# Fitting an antibody to a charged helical surface of Spo0A

A surface that mixes charged and oily side chains poses a double problem: a binder must cover the hydrophobic patches while offering partners to the polar groups it takes out of water. This site on stage 0 sporulation protein A (Spo0A) from Eubacteriales was such a surface, with acidic residues and arginines lying among leucines and aromatic rings, mostly on helices. All structures and binding changes described here were computed by a model that judged predicted interfaces, and none was measured.

Target sequence: MKNMIFDTSAEMTDIYDLLLRLGVTANYIGFFHTAFAVHLAIQEPERLLLVTKCLYPEVAGQYQTNWSCVERNIRMIAEIAWNRSRPFLEELARRPLMDRPKASEFLAILAAYLLPRQYGDT

Starting antibody Fv: VH: EVQLVQSGAEVKKPGSSVKVSCKASGYTLSDYYLSWVRQAPGQGLEWMGEIKQNIDFIYYAQKFQGRVTITADESTSTAYMELSSLRSEDTAVYYCARISGYSLSLAYWGQGTLVTVSS VL: NFMLTQPHSVSESPGKTVTISCTRSSGRIRRRFLQWYQQRPGSAPTTVIYRGSNRPSGVPDRFSGSIDSSSNSASLTISGLKTEDEADYYCQSQLRLLSPPVFGGGTKLTVL

Predicted structure:
Amino acid sequence: MKNMIFDTSAEMTDIYDLLLRLGVTANYIGFFHTAFAVHLAIQEPERLLLVTKCLYPEVAGQYQTNWSCVERNIRMIAEIAWNRSRPFLEELARRPLMDRPKASEFLAILAAYLLPRQYGDT
Amino acid sequence: EVQLVQSGAEVKKPGSSVKVSCKASGYTLSDYYLSWVRQAPGQGLEWMGEIKQNIDFIYYAQKFQGRVTITADESTSTAYMELSSLRSEDTAVYYCARISGYSLSLAYWGQGTLVTVSS
Amino acid sequence: NFMLTQPHSVSESPGKTVTISCTRSSGRIRRRFLQWYQQRPGSAPTTVIYRGSNRPSGVPDRFSGSIDSSSNSASLTISGLKTEDEADYYCQSQLRLLSPPVFGGGTKLTVL
Repeated sequence: MKNMIFDTSAEMTDIYDLLLRLGVTANYIGFFHTAFAVHLAIQEPERLLLVTKCLYPEVAGQYQTNWSCVERNIRMIAEIAWNRSRPFLEELARRPLMDRPKASEFLAILAAYLLPRQYGDT
Repeated sequence: EVQLVQSGAEVKKPGSSVKVSCKASGYTLSDYYLSWVRQAPGQGLEWMGEIKQNIDFIYYAQKFQGRVTITADESTSTAYMELSSLRSEDTAVYYCARISGYSLSLAYWGQGTLVTVSS
Repeated sequence: NFMLTQPHSVSESPGKTVTISCTRSSGRIRRRFLQWYQQRPGSAPTTVIYRGSNRPSGVPDRFSGSIDSSSNSASLTISGLKTEDEADYYCQSQLRLLSPPVFGGGTKLTVL
């Protein structure tokens, strides 16, 4: 059985709800990879600068897979969100998106939205 | 510019149904969450339910489950709220409102539709 | 589930400052899910504060919002009161991102 068990922490629940609101459901393995990647990016945003060397391998370790599978799965989630909820995704990003975001850009949009807000909206 | 324009006031008898329309312009109706909120005279705001049609999301407040039906027609950019088995306590102004994805606030409101239920 | 409790009414003179409270009955109040609406008579509500302390464009900076974790409450503060601020004010929150909104009972602000 893959590690598709929901983490009941308040932060993880917020991440799951955001994905569900974007039209992404938990029947995709990438749902859990994305949620955990967003969790890690919230804790240390510099992980988004080193996705293949740091972020994706750490997610891969958690879910007993490899970093390229993690990236592919997150890319699939970004595509689903783009196709089903592009206007909402643009609202989260607070800018128009000219193309479907790359996996790392998608993670950055979600993490920035969920970070505690003390800095003004730019 | 985002606008929500609702149907006119209605007078209904107890036991009947009412269907309020909400025509959206300036955006694609099915792409956004749209809520229905009512306000009885002199009372507070009461959320009734919401729809996001393009993901088949419809959710009703427990108080209205079984009496309310929320629908949307993308071809006419119009959402509908139907409330059945009307009682005098259903007399209220009914609003449609679009949620802002970033703020989670009800950012755009229709003008309201007064529904009066009397014998 | 939880309730949001507001005072029924507050009043204050023009130019002064008023604070409207909003207390969550159970569970921790969450800044991300805390909004304030202003409703003038005969009109639909408008957002004056979102995510606990942010003002939408067009809302004067004399409107401010804050959270007090120790009392599990939010506050809307209006300084430099003007007669046009006379309205009903509602706080709103929710348990989770996907949860239904919960409204406070509303506070009637009178500017004397």

Numbering runs sequentially along each chain, without an antibody numbering scheme. Binder residues are labelled heavy or light, and unlabelled residues belong to the target.

At the start, the heavy chain faced Arg21, the stretch from Arg84 to Arg94, and Tyr113. The light chain covered the helix from Thr13 to Arg21 and reached Tyr113 and Leu114. Each step applied one or more swaps to the baseline, the best design up to that point.

## 1. Heavy I55Y

The swap heavy I55Y came out level in the prediction, and the baseline stayed. In CDR-H2, tyrosine lay against Gly23 and Arg84 as isoleucine had, and added a hydrogen bond to the Arg21 backbone. Hydrogen bonds from heavy Tyr102 to Arg117 and from the light Leu97 backbone to Arg21 disappeared, perhaps cancelling the benefit.

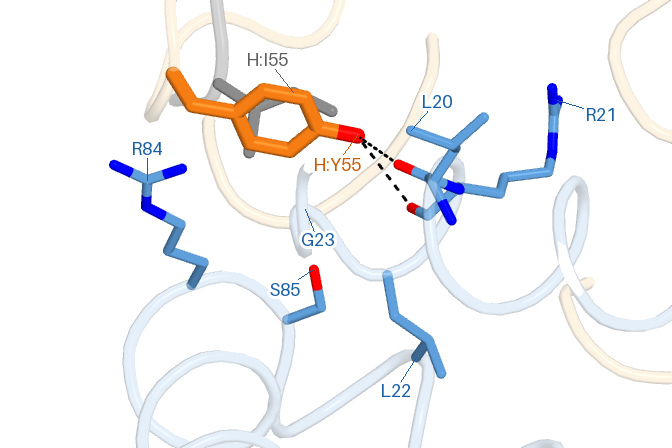
Heavy I55Y near Arg21, Gly23 and Arg84, with the old side chain gray, the new one orange and target residues blue. Throughout, dashed lines are the polar contacts of just the one model drawn; the text follows the consensus of the predictions, so the two can differ.

## 2. Heavy K52Y

Heavy K52Y brought a predicted gain and became the baseline. This CDR-H2 lysine had hydrogen-bonded to the Arg84 backbone, whereas tyrosine bonded to Ser85. Heavy Glu50 gained a salt bridge with Arg21, while heavy Tyr102 lost its bond to Arg117. A neutral ring may have suited the neighborhood of two target arginines better than a positive charge.

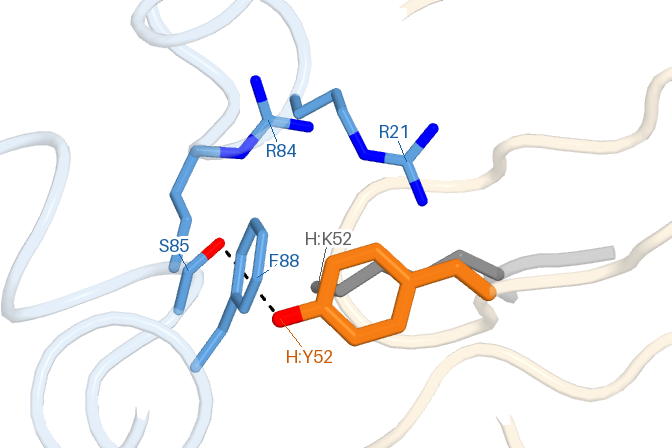
Heavy K52Y among Arg21, Arg84, Ser85 and Phe88.

## 3. Heavy Y32F, heavy Y33L and light R96G

Together, heavy Y32F, heavy Y33L and light R96G were inferior by the score and were dropped. In CDR-H1, heavy Phe32 added contact with Phe88, but heavy Leu33 gave up tyrosine's hydrogen bond to the Arg21 backbone and its close fit against Arg21 and Phe88. In CDR-L3, light Gly96 could not keep arginine's salt bridge to Asp17. Either loss could have mattered.

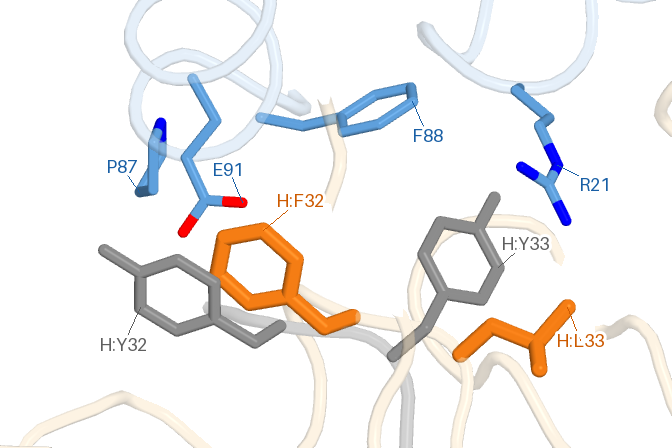
Heavy Y32F and Y33L beside Arg21, Pro87, Phe88 and Glu91.

## 4. Heavy R98Y, light N54D and light L98K

Heavy R98Y, light N54D and light L98K produced a large predicted loss and were discarded. Heavy Arg98 had paired with Glu91, light Asn54 had grazed Asp121, and light Leu98 had rested against Asp17, Leu20 and Arg21. All three swaps altered charge, but the variant could not be placed reliably on the target, so no new contacts could explain the result.

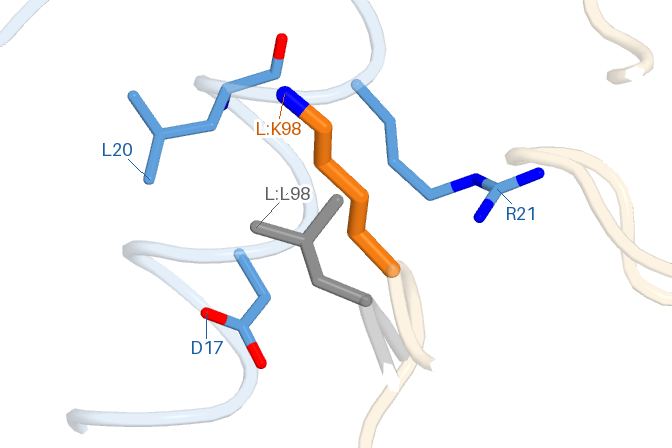
Light L98K, overlaid on the baseline pose, with Asp17, Leu20 and Arg21.

## 5. Heavy Y52F, N54F and Y102F

With heavy Y52F, N54F and Y102F, the design came out far behind in the prediction, and the baseline held. The swaps removed the hydroxyl that had bonded to Ser85, an amide at the edge of Arg84, and the hydroxyl of a CDR-H3 ring lying against Arg94 and Tyr113. Losing so much polarity may have hurt, but the modelled complex was too uncertain to tell.

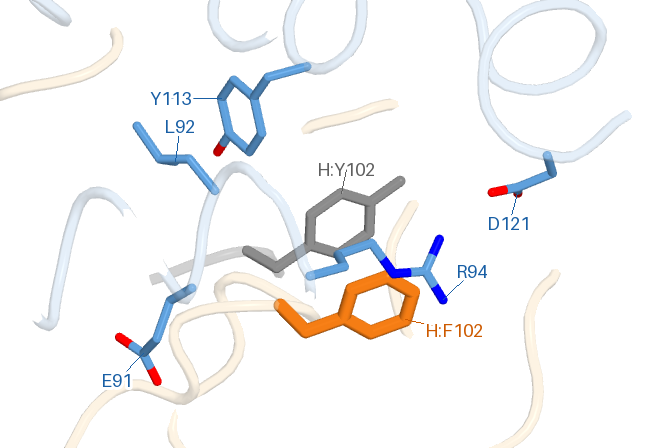
Heavy Y102F, overlaid on the baseline pose, near Glu91, Arg94 and Tyr113.

## 6. Heavy I99M

A large predicted gain followed heavy I99M, which was carried forward. Isoleucine in CDR-H3 had only brushed Arg21 and Glu91, while methionine settled against Arg21. Its longer, flexible, unbranched chain probably reached a surface that isoleucine could not. The light Leu98 backbone also gained a hydrogen bond to Asp17, although heavy Arg98 lost its salt bridge to Glu91.

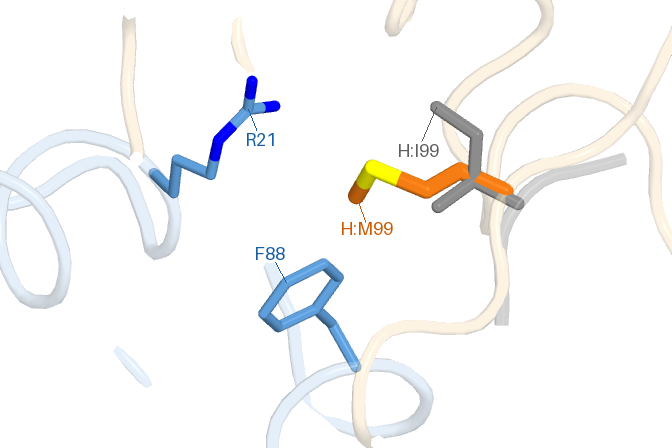
Heavy I99M next to Arg21 and Phe88.

## 7. Heavy Y32W

Heavy Y32W was inferior by the score and was not kept. Tryptophan preserved tyrosine's contacts with Pro87 and Glu91 and also reached Phe88, but heavy Tyr33 lost its own contact with that ring. The larger side chain may simply have taken surface from its neighbor.

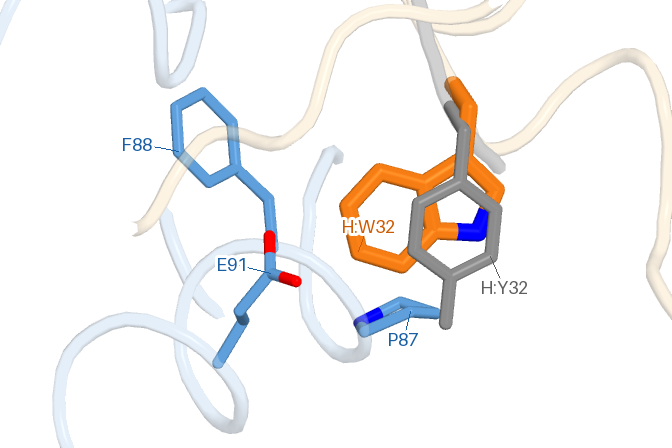
Heavy Y32W with Pro87, Phe88 and Glu91.

## 8. Light L97T

Light L97T came out behind in the prediction, so leucine remained. It had nestled among Asp14, Asp17 and Leu18. Threonine touched Asp17 and Arg21, with backbone hydrogen bonds to both, but no longer covered Asp14 or Leu18. Reduced hydrophobic cover plausibly outweighed new contacts from heavy Leu104 and the return of the heavy Arg98 salt bridge.

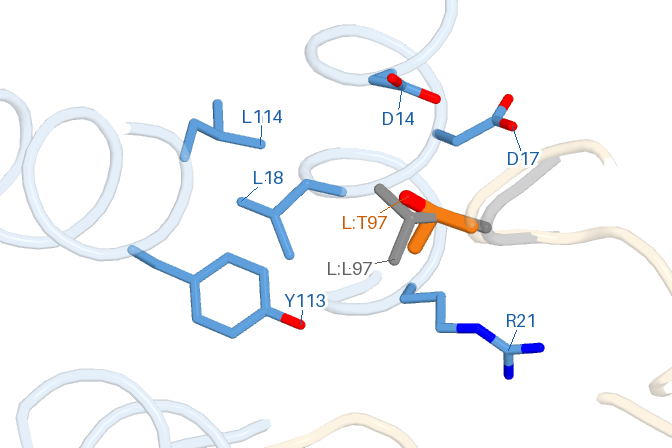
Light L97T among Asp14, Asp17, Leu18 and Arg21.

## 9. Heavy L104F

By the score, heavy L104F made little difference, and it was not adopted. This CDR-H3 leucine had scarcely reached Tyr113, whereas phenylalanine met Arg21, Phe88 and Tyr113. Meanwhile heavy Met99 lost contact with Arg21, suggesting that the ring had traded one useful contact for others.

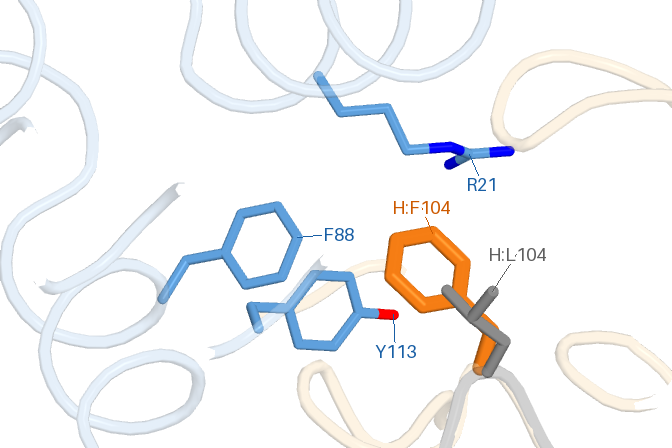
Heavy L104F beside Arg21, Phe88 and Tyr113.

## 10. Light R96L

Light R96L caused a large predicted loss and was rejected. Leucine still touched Thr13, but arginine's contact and salt bridge with Asp17 were gone, as was the contact between heavy Met99 and Arg21. A hydrocarbon offers a carboxylate neither charge nor hydrogen bonds, so the missing ion pair was a likely cause.

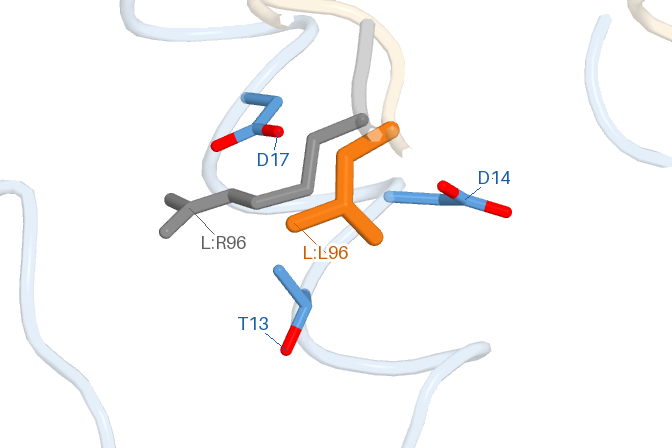
Light R96L facing Thr13, Asp14 and Asp17.

## 11. Heavy D31H, Y52F and I55R

The combination of heavy D31H, Y52F and I55R was far inferior by the score and was set aside. Heavy His31 kept the contact with Pro87, and heavy Phe52 leaned on Arg21 instead of bonding to Ser85. Heavy Arg55 replaced isoleucine's contacts at Gly23 and Arg84 with hydrogen bonds to Ser85 and the Leu22 backbone.

Although heavy Ser100 gained a bond to Glu91, heavy Tyr32 lost its contact there, and heavy Tyr33 lost both Phe88 and its bond to the Arg21 backbone. This loosening of CDR-H1 may have been costly, but it could not be traced to one swap.

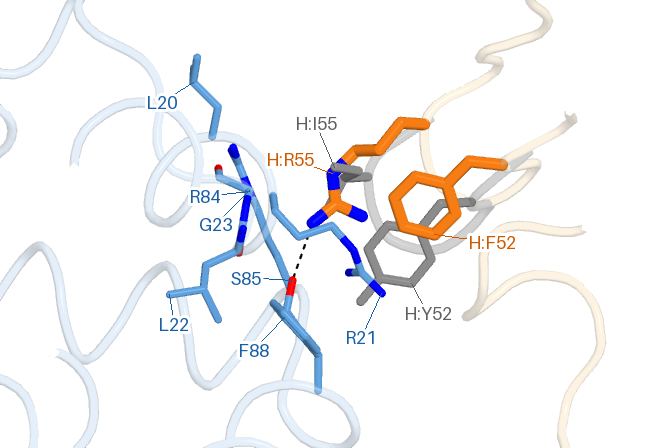
Heavy I55R and Y52F near Arg21, Leu22, Gly23, Arg84 and Ser85.

## 12. Heavy D56E, light R51Y and light R96K

Heavy D56E, light R51Y and light R96K fell far behind in the prediction, leaving the baseline unchanged. Previously, heavy Asp56 had skimmed Arg84, light Arg51 in CDR-L2 had bonded to the Tyr113 backbone, and light Arg96 had paired with Asp17. Two of the swaps conserved charge, yet no dependable pose emerged, and the cause remained open.

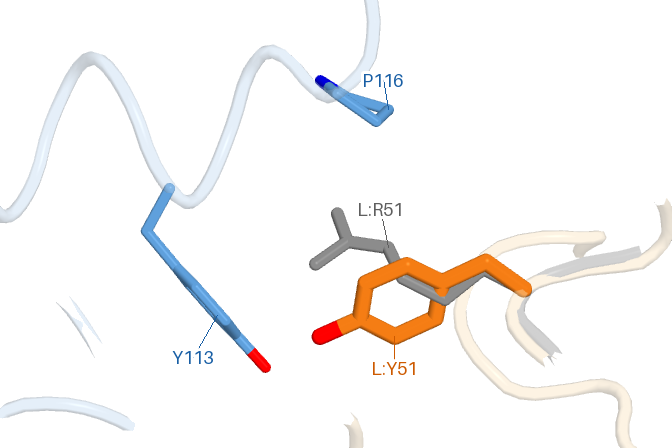
Light R51Y, overlaid on the baseline pose, beside Tyr113 and Pro116.

## 13. Light L97N

For light L97N, the result was a predicted loss, and leucine again stayed. Asparagine bonded to the Asp14 backbone and kept the links to Asp17 and Arg21, but gave up Leu18, while light Arg32 no longer lay against Leu114. As with threonine, an added hydrogen bond apparently did not repay the loss of nonpolar contact.

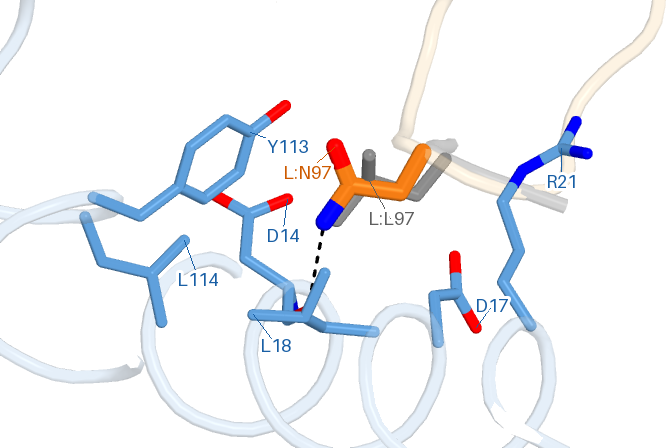
Light L97N with Asp14, Asp17, Leu18, Arg21 and Leu114.

## 14. Heavy Y52H

Heavy Y52H proved inferior by the score and was dropped. The shorter histidine lost the Ser85 hydrogen bond and made only glancing contact with Arg84 and Ser85. Salt bridges appeared from heavy Asp56 to Arg84 and from heavy Arg98 to Glu91, but did not compensate. The position seemed to need a ring with more reach.

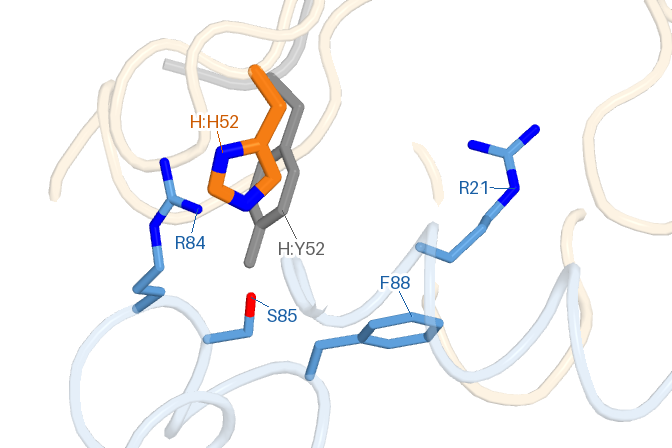
Heavy Y52H near Arg21, Arg84, Ser85 and Phe88.

## 15. Heavy Y52W, heavy S100V and light R31K

Heavy Y52W, heavy S100V and light R31K came out ahead in the prediction, and all three entered the baseline. Heavy Trp52 exchanged the Ser85 hydrogen bond for broad contact with Leu22, Gly23, Arg84 and Phe88. Heavy Val100 pressed against Glu91, which serine had hardly reached. In CDR-L1, light Arg31 had sat near the like-charged Arg117, whereas light Lys31 bonded through its backbone to Asp121.

The pose also shifted. The heavy Asp31 backbone bonded to Ser85, heavy Tyr32 reached Phe88, and heavy Arg98 paired again with Glu91, while heavy Ile55 left Gly23 and heavy Tyr102 left Tyr113. A closer fit and less repulsion were both plausible reasons, but no swap was tested alone.

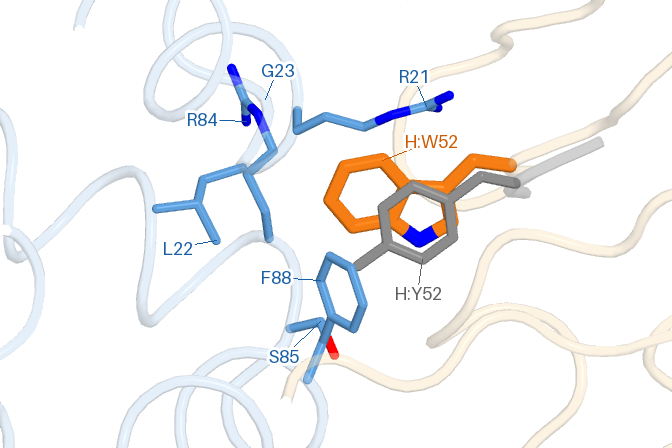
Heavy Y52W among Leu22, Gly23, Arg84, Ser85 and Phe88.

## 16. Heavy M99Y

Heavy M99Y led to a large predicted loss, and methionine was retained. It had fitted against Arg21 and Phe88, where a rigid, bulky phenol may have lacked room. That reading was tentative, because the variant's position on the target could not be established.

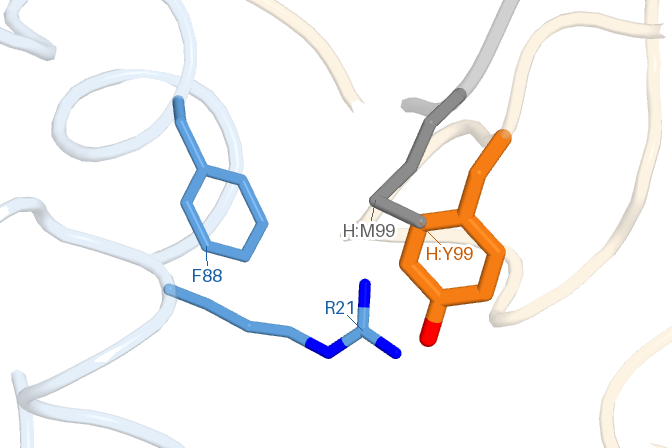
Heavy M99Y with Arg21 and Phe88.

## 17. Light R32L

Light R32L came out behind in the prediction and was not kept. This CDR-L1 arginine had formed salt bridges with Asp14 and Asp121 and a hydrogen bond to the Leu114 backbone. Leucine merely grazed Tyr113 and Leu114, and backbone bonds from light Lys31 to Asp121 and from heavy Ser103 to Tyr113 vanished. Arginine's length and charge probably served to link these separate parts of the target.

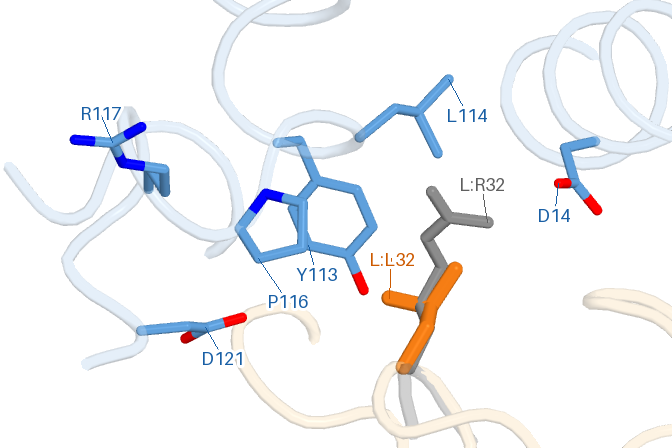
Light R32L near Asp14, Tyr113, Leu114 and Asp121.

## The resulting design and what the predictions favored

The best design was the one from step 15, which stood far ahead of the start in the prediction. Relative to the start, it carried heavy K52W, I99M and S100V, together with light R31K.

Final sequences: VH: EVQLVQSGAEVKKPGSSVKVSCKASGYTLSDYYLSWVRQAPGQGLEWMGEIWQNIDFIYYAQKFQGRVTITADESTSTAYMELSSLRSEDTAVYYCARMVGYSLSLAYWGQGTLVTVSS VL: NFMLTQPHSVSESPGKTVTISCTRSSGRIRKRFLQWYQQRPGSAPTTVIYRGSNRPSGVPDRFSGSIDSSSNSASLTISGLKTEDEADYYCQSQLRLLSPPVFGGGTKLTVL

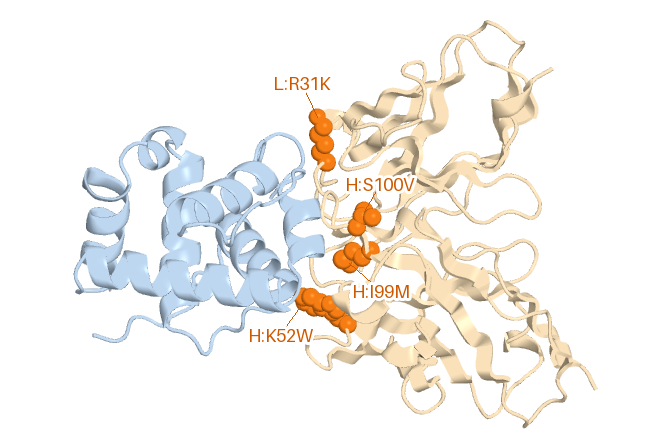
The whole final complex, with the target pale blue, the binder pale orange and side chains that differ from the start as orange spheres.

On the light chain, the predictions favored arginines opposite the target's acids: light Arg96 at Asp17, and light Arg32 between Asp14 and Asp121. Leucine was a poor substitute for either. Close by, however, they preferred hydrophobic light Leu97 over Leu18 to the smaller, polar threonine or asparagine.

On the heavy chain, they favored a close fit around Arg21 and Phe88. Flexible methionine at heavy 99 was the clearest preference, ahead of both branched isoleucine and bulky tyrosine. Heavy 52 did best with a large aromatic, tyrosine as a single swap or tryptophan in combination. Heavy Tyr32 and Tyr33 completed this patch, though the latter was never changed alone.

Extra bulk brought no predicted benefit at heavy 32 or 104, where a neighbor lost contact in return, and the heavy Arg98 salt bridge was a poor guide to the outcome. Overall, the predictions favored filling the space near Arg21 and Phe88 without crowding it, keeping Leu18 covered, and avoiding swaps that strip the target's aspartates of their arginine partners.